# Substitutions in a minibinder against a LysM domain-containing protein

The target was a LysM domain-containing protein from Bacillaceae.

Target sequence: MKKGKAWVMAVLCGIFFFAGHADAATIHTVKRGDTLWKIAKQYGVPLKQLMQKNRKDDRLYPGEKLIIPNAGITAAEKDLLARLVHAEAKGEPYAGKVAVATVVLNRVDHPDFPDTIRAVIYERSGGHYAFTPVANGTINEPADRESYRAVEEALAFRGLGNGSLYFYNPKTAKSKWLRSRPVTVVIGNHVFAK

Starting binder sequence: MSEEIEDAVDEIKEKLITYGIFFVEKFGVSKDTYNKIMDYVTVFLSSNNDAMYSRLEDKEGGNLEEVLEELLEQLLEELEKIKEEQ

Modelled complex:
Amino acid sequence: MKKGKAWVMAVLCGIFFFAGHADAATIHTVKRGDTLWKIAKQYGVPLKQLMQKNRKDDRLYPGEKLIIPNAGITAAEKDLLARLVHAEAKGEPYAGKVAVATVVLNRVDHPDFPDTIRAVIYERSGGHYAFTPVANGTINEPADRESYRAVEEALAFRGLGNGSLYFYNPKTAKSKWLRSRPVTVVIGNHVFAK
Amino acid sequence: MSEEIEDAVDEIKEKLITYGIFFVEKFGVSKDTYNKIMDYVTVFLSSNNDAMYSRLEDKEGGNLEEVLEELLEQLLEELEKIKEEQ
């Protein structure tokens, strides 16, 4: 079976491509009570992409079919990110938990960082792990429900704004380079920076 | 937390982020201002998460429309300030 791209624009140009036998587009049948936000969280896809793919501002009707963008993450990746958030942001405000998840997703989307959630979380630099919970094993502790909710919110916001690439606790962080980064927001005990 | 309250919080957040997106599209802001506005919107939603739950769980805290109206007013006031700074 050939892998290829289904090109609507290629049809307009008179070129046919055979879609490969890779994953087909996921179709969601709207149920009573669904919203685009709820669906974005369910599939782990960015809300903006979901809206653009299917029409933003449209009311949802039960039975309507929505095309789910191929930008989601696996359940295992969602769990890993939630466990990182739990370990890094225990006792932080909910906004701080969302912001930690957002840093990881921003790194995945940034060309200077690894391109998977796992690779970002387990990244080593100068012989050290990027995230303390990987180094000390707290990454293996189960995440609480609030950390999962924060990850779901961060996934829905993925790709919006200019986003942070770093965060640190100013009471404990010693890196002059990190402290020199342009600050985006301060939430709880963390400074978020680009 | 009841499914009804979860759905209401989700609806408020969806409406607030949708208004943020319309704001930036309608006024044709610079790329830098677009990013500042969307950064603000996302932090605004997450910072009000607990208040949304708390208000909606309390019978005297308001209904969905009252909570949404109050948050939208606060959000749009700040978005206007960010736009004026470009």
């Amino acid at each position: 079976m050939k892998k290829g791209k289904a090109w609507v624009m290629a049809v307009l140009c008179g070129i046919f491509f055979f879609a490969g036998h890779a994953d087909a587009a996921t179709i969601h049948t709207v149920k009573r009570g669904d919203t685009l936000w709820k669906i974005a969280k369910q599939y782990g896809v960015p809300l903006k992409q979901l809206m653009q793919k299917n029409r933003k501002d449209d009311r949802l009707y039960p039975g309507e079919k929505l095309i789910i963008p191929n930008a989601g993450i696996t359940a295992a990746e969602k769990d890993l990110l939630a466990r990182l958030v739990h370990a890094e942001a225990k006792g932080e405000p909910y906004a701080g938990k969302v912001a930690v998840a957002t840093v990881v997703l921003n790194r995945v989307d940034h060309p200077d960082f690894p391109d998977t959630i796992r690779a970002v979380i387990y990244e080593r630099s100068g012989g050290h792990y990027a995230f303390t919970p990987v180094a000390n094993g707290t990454i293996n502790e189960p995440a609480d429900r609030e950390s999962y909710r924060a990850v779901e919110e961060a996934l829905a916001f993925r790709g919006l704004g200019n986003g942070s690439l770093y965060f640190y606790n100013p009471k404990t962080a010693k890196s002059k380079w990190l402290r020199s980064r342009p600050v985006t927001v301060v939430i709880g005990n963390h400074v978020f920076a680009k | 937390m009841s499914e009804e309250i979860e759905d209401a919080v989700d609806e408020i957040k969806e409406k607030l982020i949708t208004y943020g997106i319309f704001f930036v599209e309608k006024f044709g802001v610079s790329k830098d201002t677009y990013n500042k506005i969307m950064d603000y919107v996302t932090v605004f939603l997450s910072s009000n998460n607990d208040a949304m739950y708390s208000r909606l769980e309390d019978k005297e805290g308001g209904n969905l429309e009252e909570v949404l109206e109050e948050l939208l007013e606060q959000l749009l006031e700040e978005l206007e300030k960010i736009k004026e700074e470009q």

Binding was never measured; all structures and outcomes described here are computed predictions.

## 1. Glutamate 6 to valine

Glu6, in the binder's first helix, formed salt bridges with target Arg145 and Arg149. The valine variant was predicted to perform far worse than the starting design, which remained the running best. No reliable binding arrangement emerged. Valine cannot pair with arginine, so the substitution probably removed an electrostatic anchor.

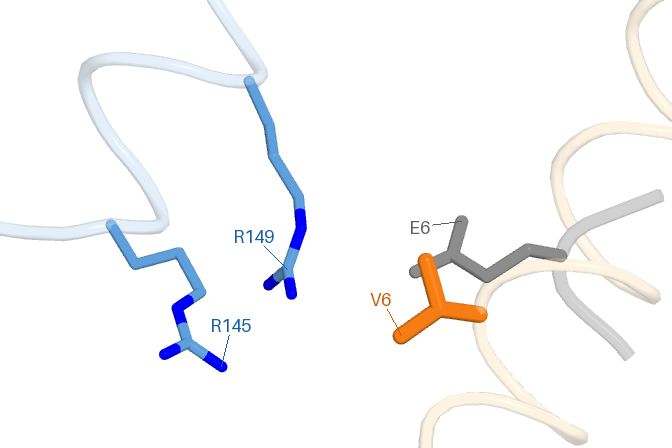
Glutamate 6 (old side chain, gray) to valine (new, orange), with target Arg145 and Arg149 (blue). Here and below, any dashes link polar atoms that lie close in one sampled model; the description keeps to bonds found in a majority of the models.

## 2. Aspartate 39 to glycine

In the binder's second helix, Asp39 lay against target Gly161 and hydrogen-bonded to the same loop's backbone at Asn162 and Gly163. The glycine variant behaved as an improved binder in the prediction and became the running best. Gly39 only grazed the loop, and binder Asn35 stopped packing there, while binder Asp10 and Ile21 reached target Lys38 and Met51, respectively. Removing the side chain may have let the helices settle more comfortably.

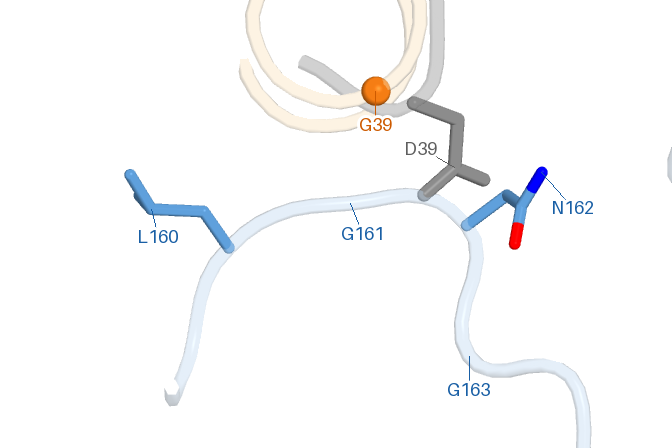
Aspartate 39 to glycine, beside the target segment from Leu160 to Gly163.

## 3. Tyrosine 34 to glutamate

Tyr34, in the binder's second helix, hydrogen-bonded to target Lys48. Versus the running best, the glutamate variant was predicted to bind better, and it was carried forward. Glu34 formed a salt bridge with Lys48, suggesting that a full negative charge suited the lysine better than a hydroxyl. Elsewhere, binder Asp10 and Ile17 gained contacts with target Trp37, as did binder Phe22 with target Asp57.

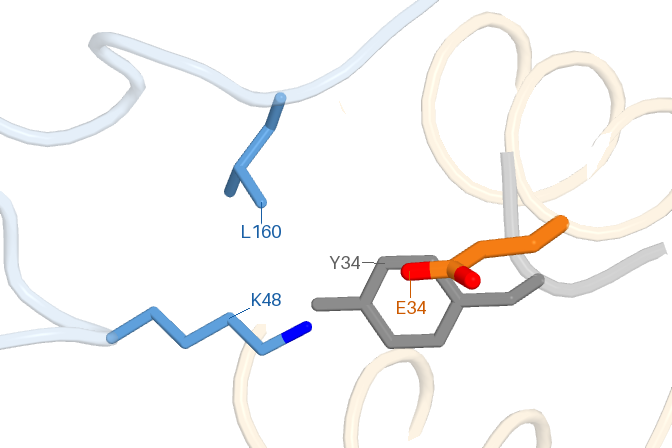
Tyrosine 34 to glutamate, with target Lys48 and Leu160.

## 4. Isoleucine 17 to arginine

Ile17, in the binder's first helix, nestled against target Trp37, Leu47 and Phe157. The computed consequence of substituting arginine was a large loss in complex formation, and isoleucine stayed. Of those partners, Arg17 retained only Phe157, and other first-helix contacts disappeared too. A long, charged side chain was probably a poor match for this hydrophobic patch.

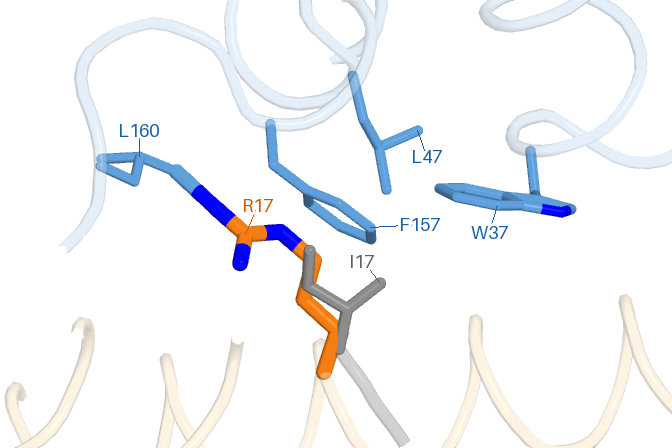
Isoleucine 17 to arginine, with target Trp37, Leu47, Phe157 and Leu160.

## 5. Threonine 42 to valine

Thr42, in the binder's second helix, rested on target Phe157. With valine in its place, binding was expected to be comparable, and the running best stood. Val42 met the same ring. The two side chains share a branched shape, which apparently mattered more than the threonine hydroxyl.

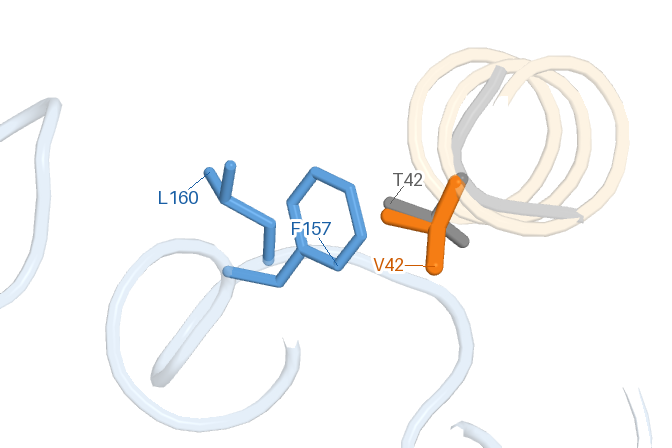
Threonine 42 to valine, with target Phe157 and Leu160.

## 6. Isoleucine 17 to leucine

Binder Ile17, seated against target Trp37, Leu47 and Phe157, was replaced by its isomer. The leucine variant was predicted to perform on par with the running best and was not adopted. Leu17 kept the same partners, suggesting that the patch tolerated different branching in a hydrophobic side chain.

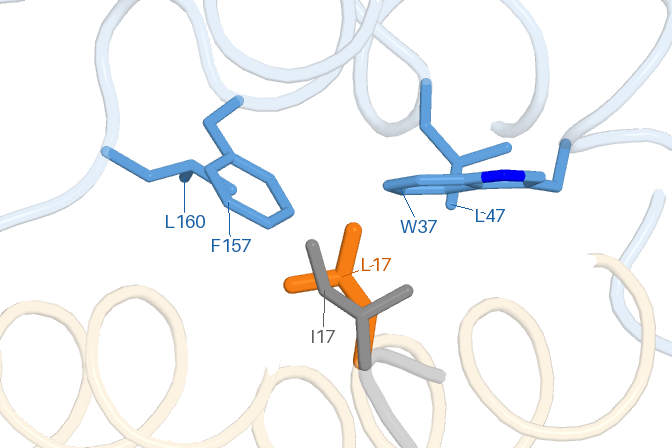
Isoleucine 17 to leucine, with target Trp37, Leu47, Phe157 and Leu160.

## 7. Asparagine 49 to phenylalanine

Asn49, in the binder's second helix, leaned on target Tyr94. As modelled, the phenylalanine variant behaved as a severely compromised binder and was set aside. Phe49 kept Tyr94 and reached target Arg149, but packing was lost between binder Lys13 and target Glu153, and between binder Asp10 and target Lys38. Despite its added contact, the bulky nonpolar ring may have disturbed a charged neighbourhood.

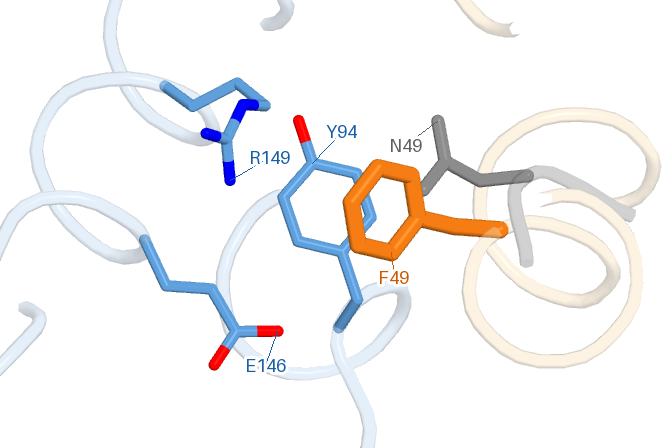
Asparagine 49 to phenylalanine, with target Tyr94, Glu146 and Arg149.

## 8. Glutamate 14 to asparagine

Glu14, in the binder's first helix, touched target Thr35 and Trp37, hydrogen-bonding to Thr35 and to the backbone of Leu36 and Trp37. The asparagine variant was predicted to bind better than the running best and replaced it. Asn14 gave up only the Thr35 hydrogen bond. Binder Ile21 regained target Met51, and binder Tyr53 hydrogen-bonded to target Arg149. A shorter, neutral side chain perhaps satisfied the backbone without the cost of burying a charge.

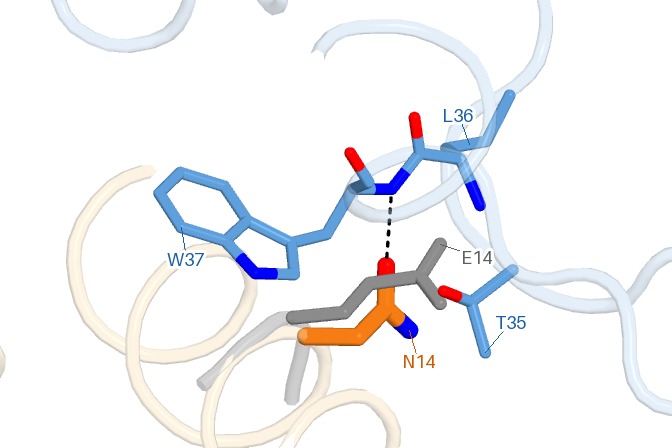
Glutamate 14 to asparagine, with target Thr35, Leu36 and Trp37.

## 9. Serine 47 to alanine

Ser47, in the binder's second helix, only brushed target Ala95. Alanine made no appreciable difference to predicted complex formation, so serine remained. Ala47 was equally peripheral, although binder Thr18 gained contact with target Met51. The serine hydroxyl seemed to contribute little.

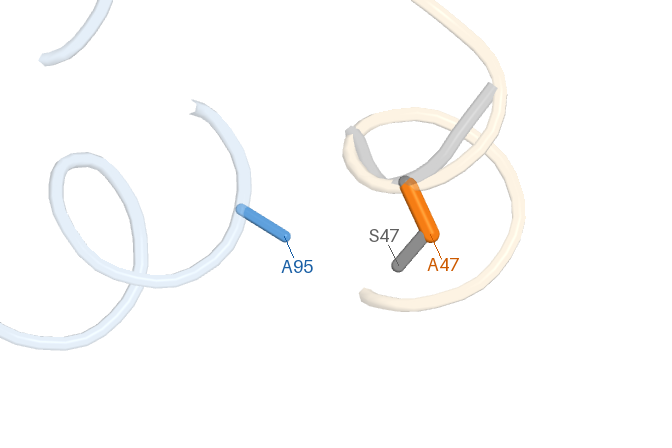
Serine 47 to alanine, with target Ala95.

## 10. Asparagine 49 to histidine

Binder Asn49 sat against target Tyr94. With histidine there, binding was expected to be similar, and the running best was unchanged. His49 preserved that contact, although binder Asp10 lost its hydrogen bond to target Trp37. A ring was therefore tolerated, possibly because histidine is smaller and more polar than phenylalanine.

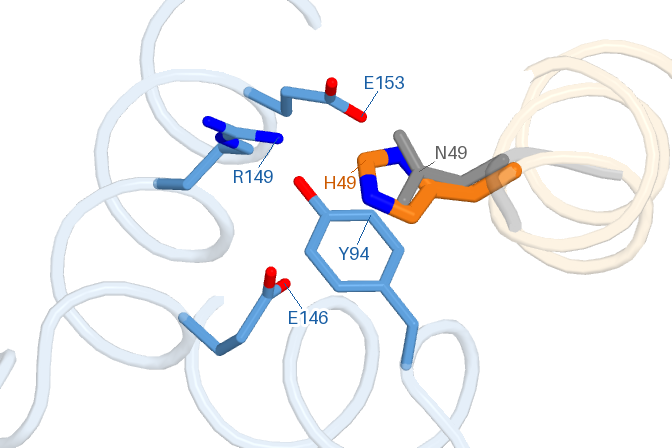
Asparagine 49 to histidine, with target Tyr94, Glu146, Arg149 and Glu153.

## 11. Lysine 13 to tryptophan

Lys13, in the binder's first helix, lay along target Trp37 and formed a salt bridge with target Glu153. The tryptophan variant was predicted to perform far worse than the running best and was dropped. Trp13 touched both residues and target Phe157, but the salt bridge vanished. Among other changes, binder Leu45 lost Phe157. The large ring probably crowded the site while sacrificing a useful charge pair.

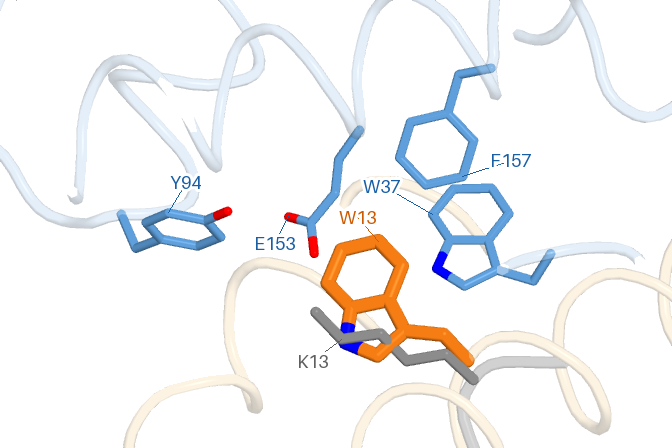
Lysine 13 to tryptophan, with target Trp37, Tyr94, Glu153 and Phe157.

## 12. Isoleucine 17 to valine

Binder Ile17, in contact with target Trp37, Leu47 and Phe157, was shortened by one carbon. In the prediction, the valine variant behaved as a binder equivalent to the running best, which was retained. Val17 still reached those residues. Together with the leucine and arginine variants, this suggested that hydrophobicity counted for more than exact shape.

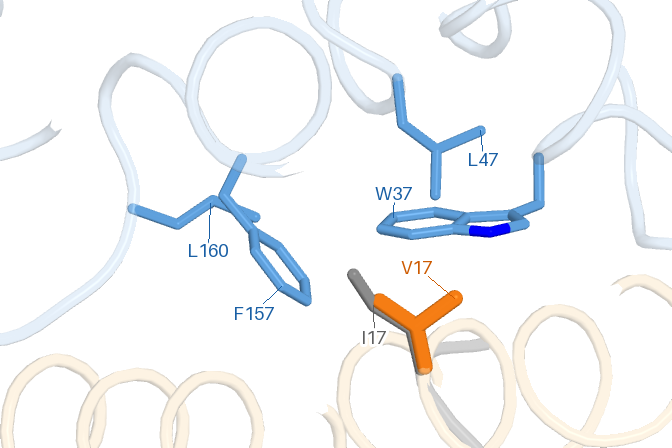
Isoleucine 17 to valine, with target Trp37, Leu47, Phe157 and Leu160.

## 13. Glutamate 11 to glutamine

Glu11, in the binder's first helix, scarcely reached target Thr35. Versus the running best, the glutamine variant was predicted to bind about equally well and was not kept. Gln11 remained at the margin, where charge seemed unimportant. Shifts elsewhere, including a new salt bridge from binder Lys15 to target Asp58, brought no net benefit.

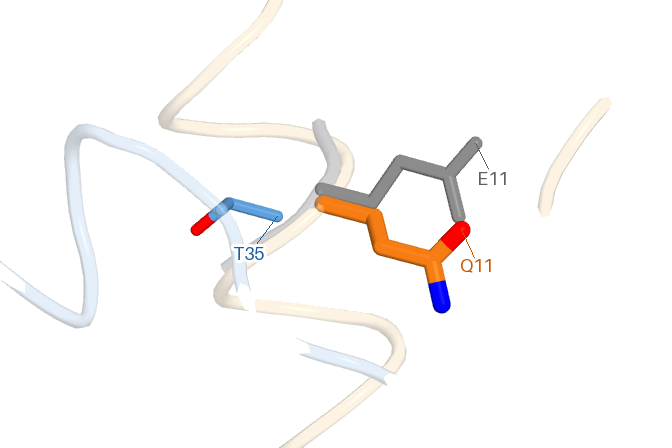
Glutamate 11 to glutamine, with target Thr35.

## 14. Isoleucine 21 to leucine

Ile21, in the binder's first helix, pressed against target Met51. Leucine had little consequence for computed complex formation, and isoleucine stayed. Leu21 held the methionine, now joined by binder Thr18. The flexible, nonpolar methionine presumably accommodated either isomer.

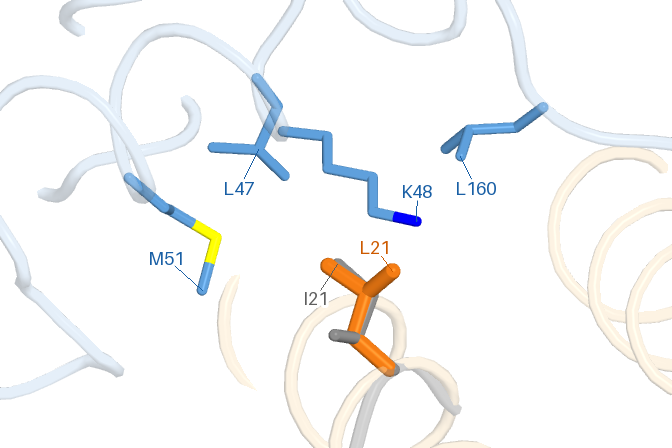
Isoleucine 21 to leucine, with target Leu47, Lys48, Met51 and Leu160.

## 15. Phenylalanine 22 to arginine

Phe22, in the binder's first helix, rested against target loop residues Asp57 and Asp58. With arginine substituted, binding was expected to be comparable, and phenylalanine was retained. Arg22 formed salt bridges with both aspartates. These may merely have offset the lost ring packing and the cost of stripping water from the charges.

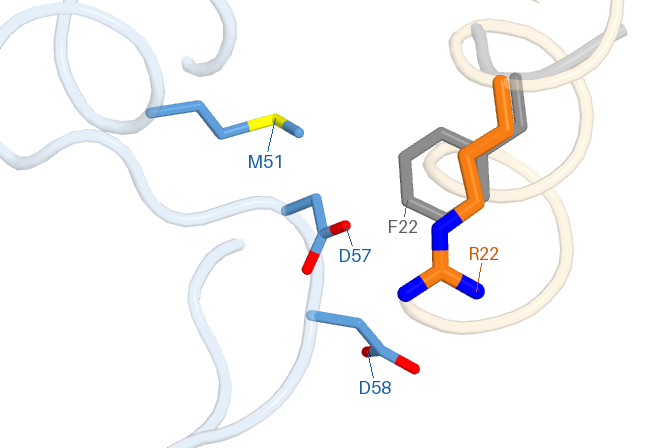
Phenylalanine 22 to arginine, with target Met51, Asp57 and Asp58.

## 16. Methionine 38 to asparagine

Met38, in the binder's second helix, lay against Leu160 in a target loop. The asparagine variant was predicted to perform worse than the running best and was not adopted. Asn38 still touched Leu160, as binder Ile17 and Thr42 now did, but binder Tyr53 lost its hydrogen bond to target Arg149. A short, polar amide probably covered the leucine less well than methionine had.

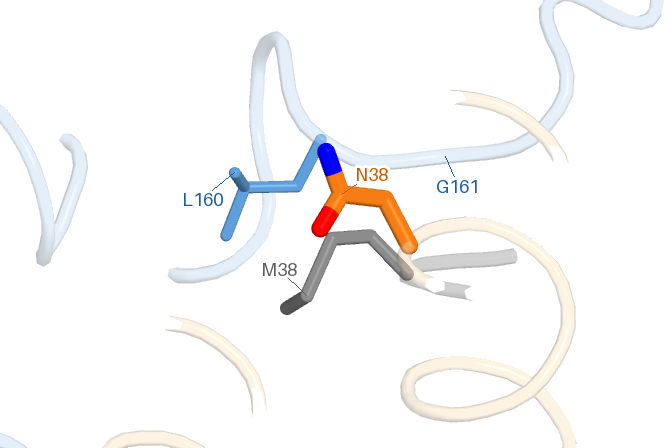
Methionine 38 to asparagine, with target Leu160 and Gly161.

## What the predictions favored

The best design overall combined aspartate 39 to glycine, tyrosine 34 to glutamate and glutamate 14 to asparagine. It was predicted to bind far better than the start, with a confidently modelled interface.

Final binder sequence: MSEEIEDAVDEIKNKLITYGIFFVEKFGVSKDTENKIMGYVTVFLSSNNDAMYSRLEDKEGGNLEEVLEELLEQLLEELEKIKEEQ

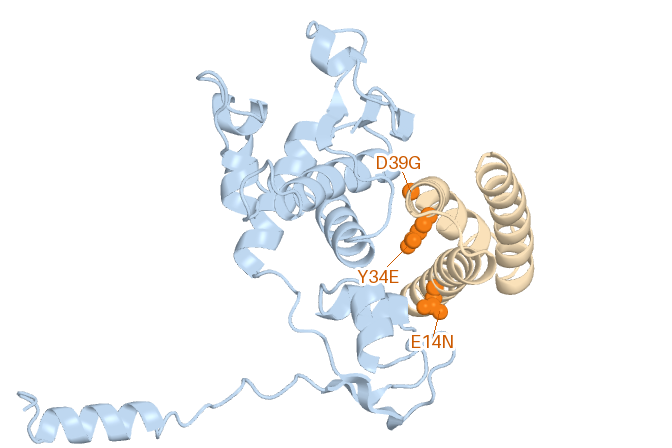
The final complex, with the target pale blue, the binder pale orange and side chains that differ from the start as orange spheres.

On the binder's first helix, the predictions favored an acid at position 6 facing target Arg149 and a base at 13 facing target Glu153. Binder Asp7 and Asp10 also paired with target Lys38 and Lys41, but were never varied. Position 14 preferred a short, neutral amide against the target backbone at Leu36 and Trp37. Aliphatic side chains suited position 17, against target Trp37, Leu47 and Phe157, and position 21, against target Met51.

On the second helix, the predictions favored glycine at 39 and glutamate at 34, although the latter's salt bridge to target Lys48 was not among the final contacts. Methionine at 38 suited target Leu160, a small branched residue at 42 suited target Phe157, and a modest polar residue at 49 suited target Tyr94.

The substitutions at binder positions 11, 22 and 47 mattered little. The predictions argued against removing the charge at 6, introducing one at 17, placing bulky hydrophobic rings at 13 or 49, or making 38 short and polar. Added contacts alone did not ensure better predicted binding.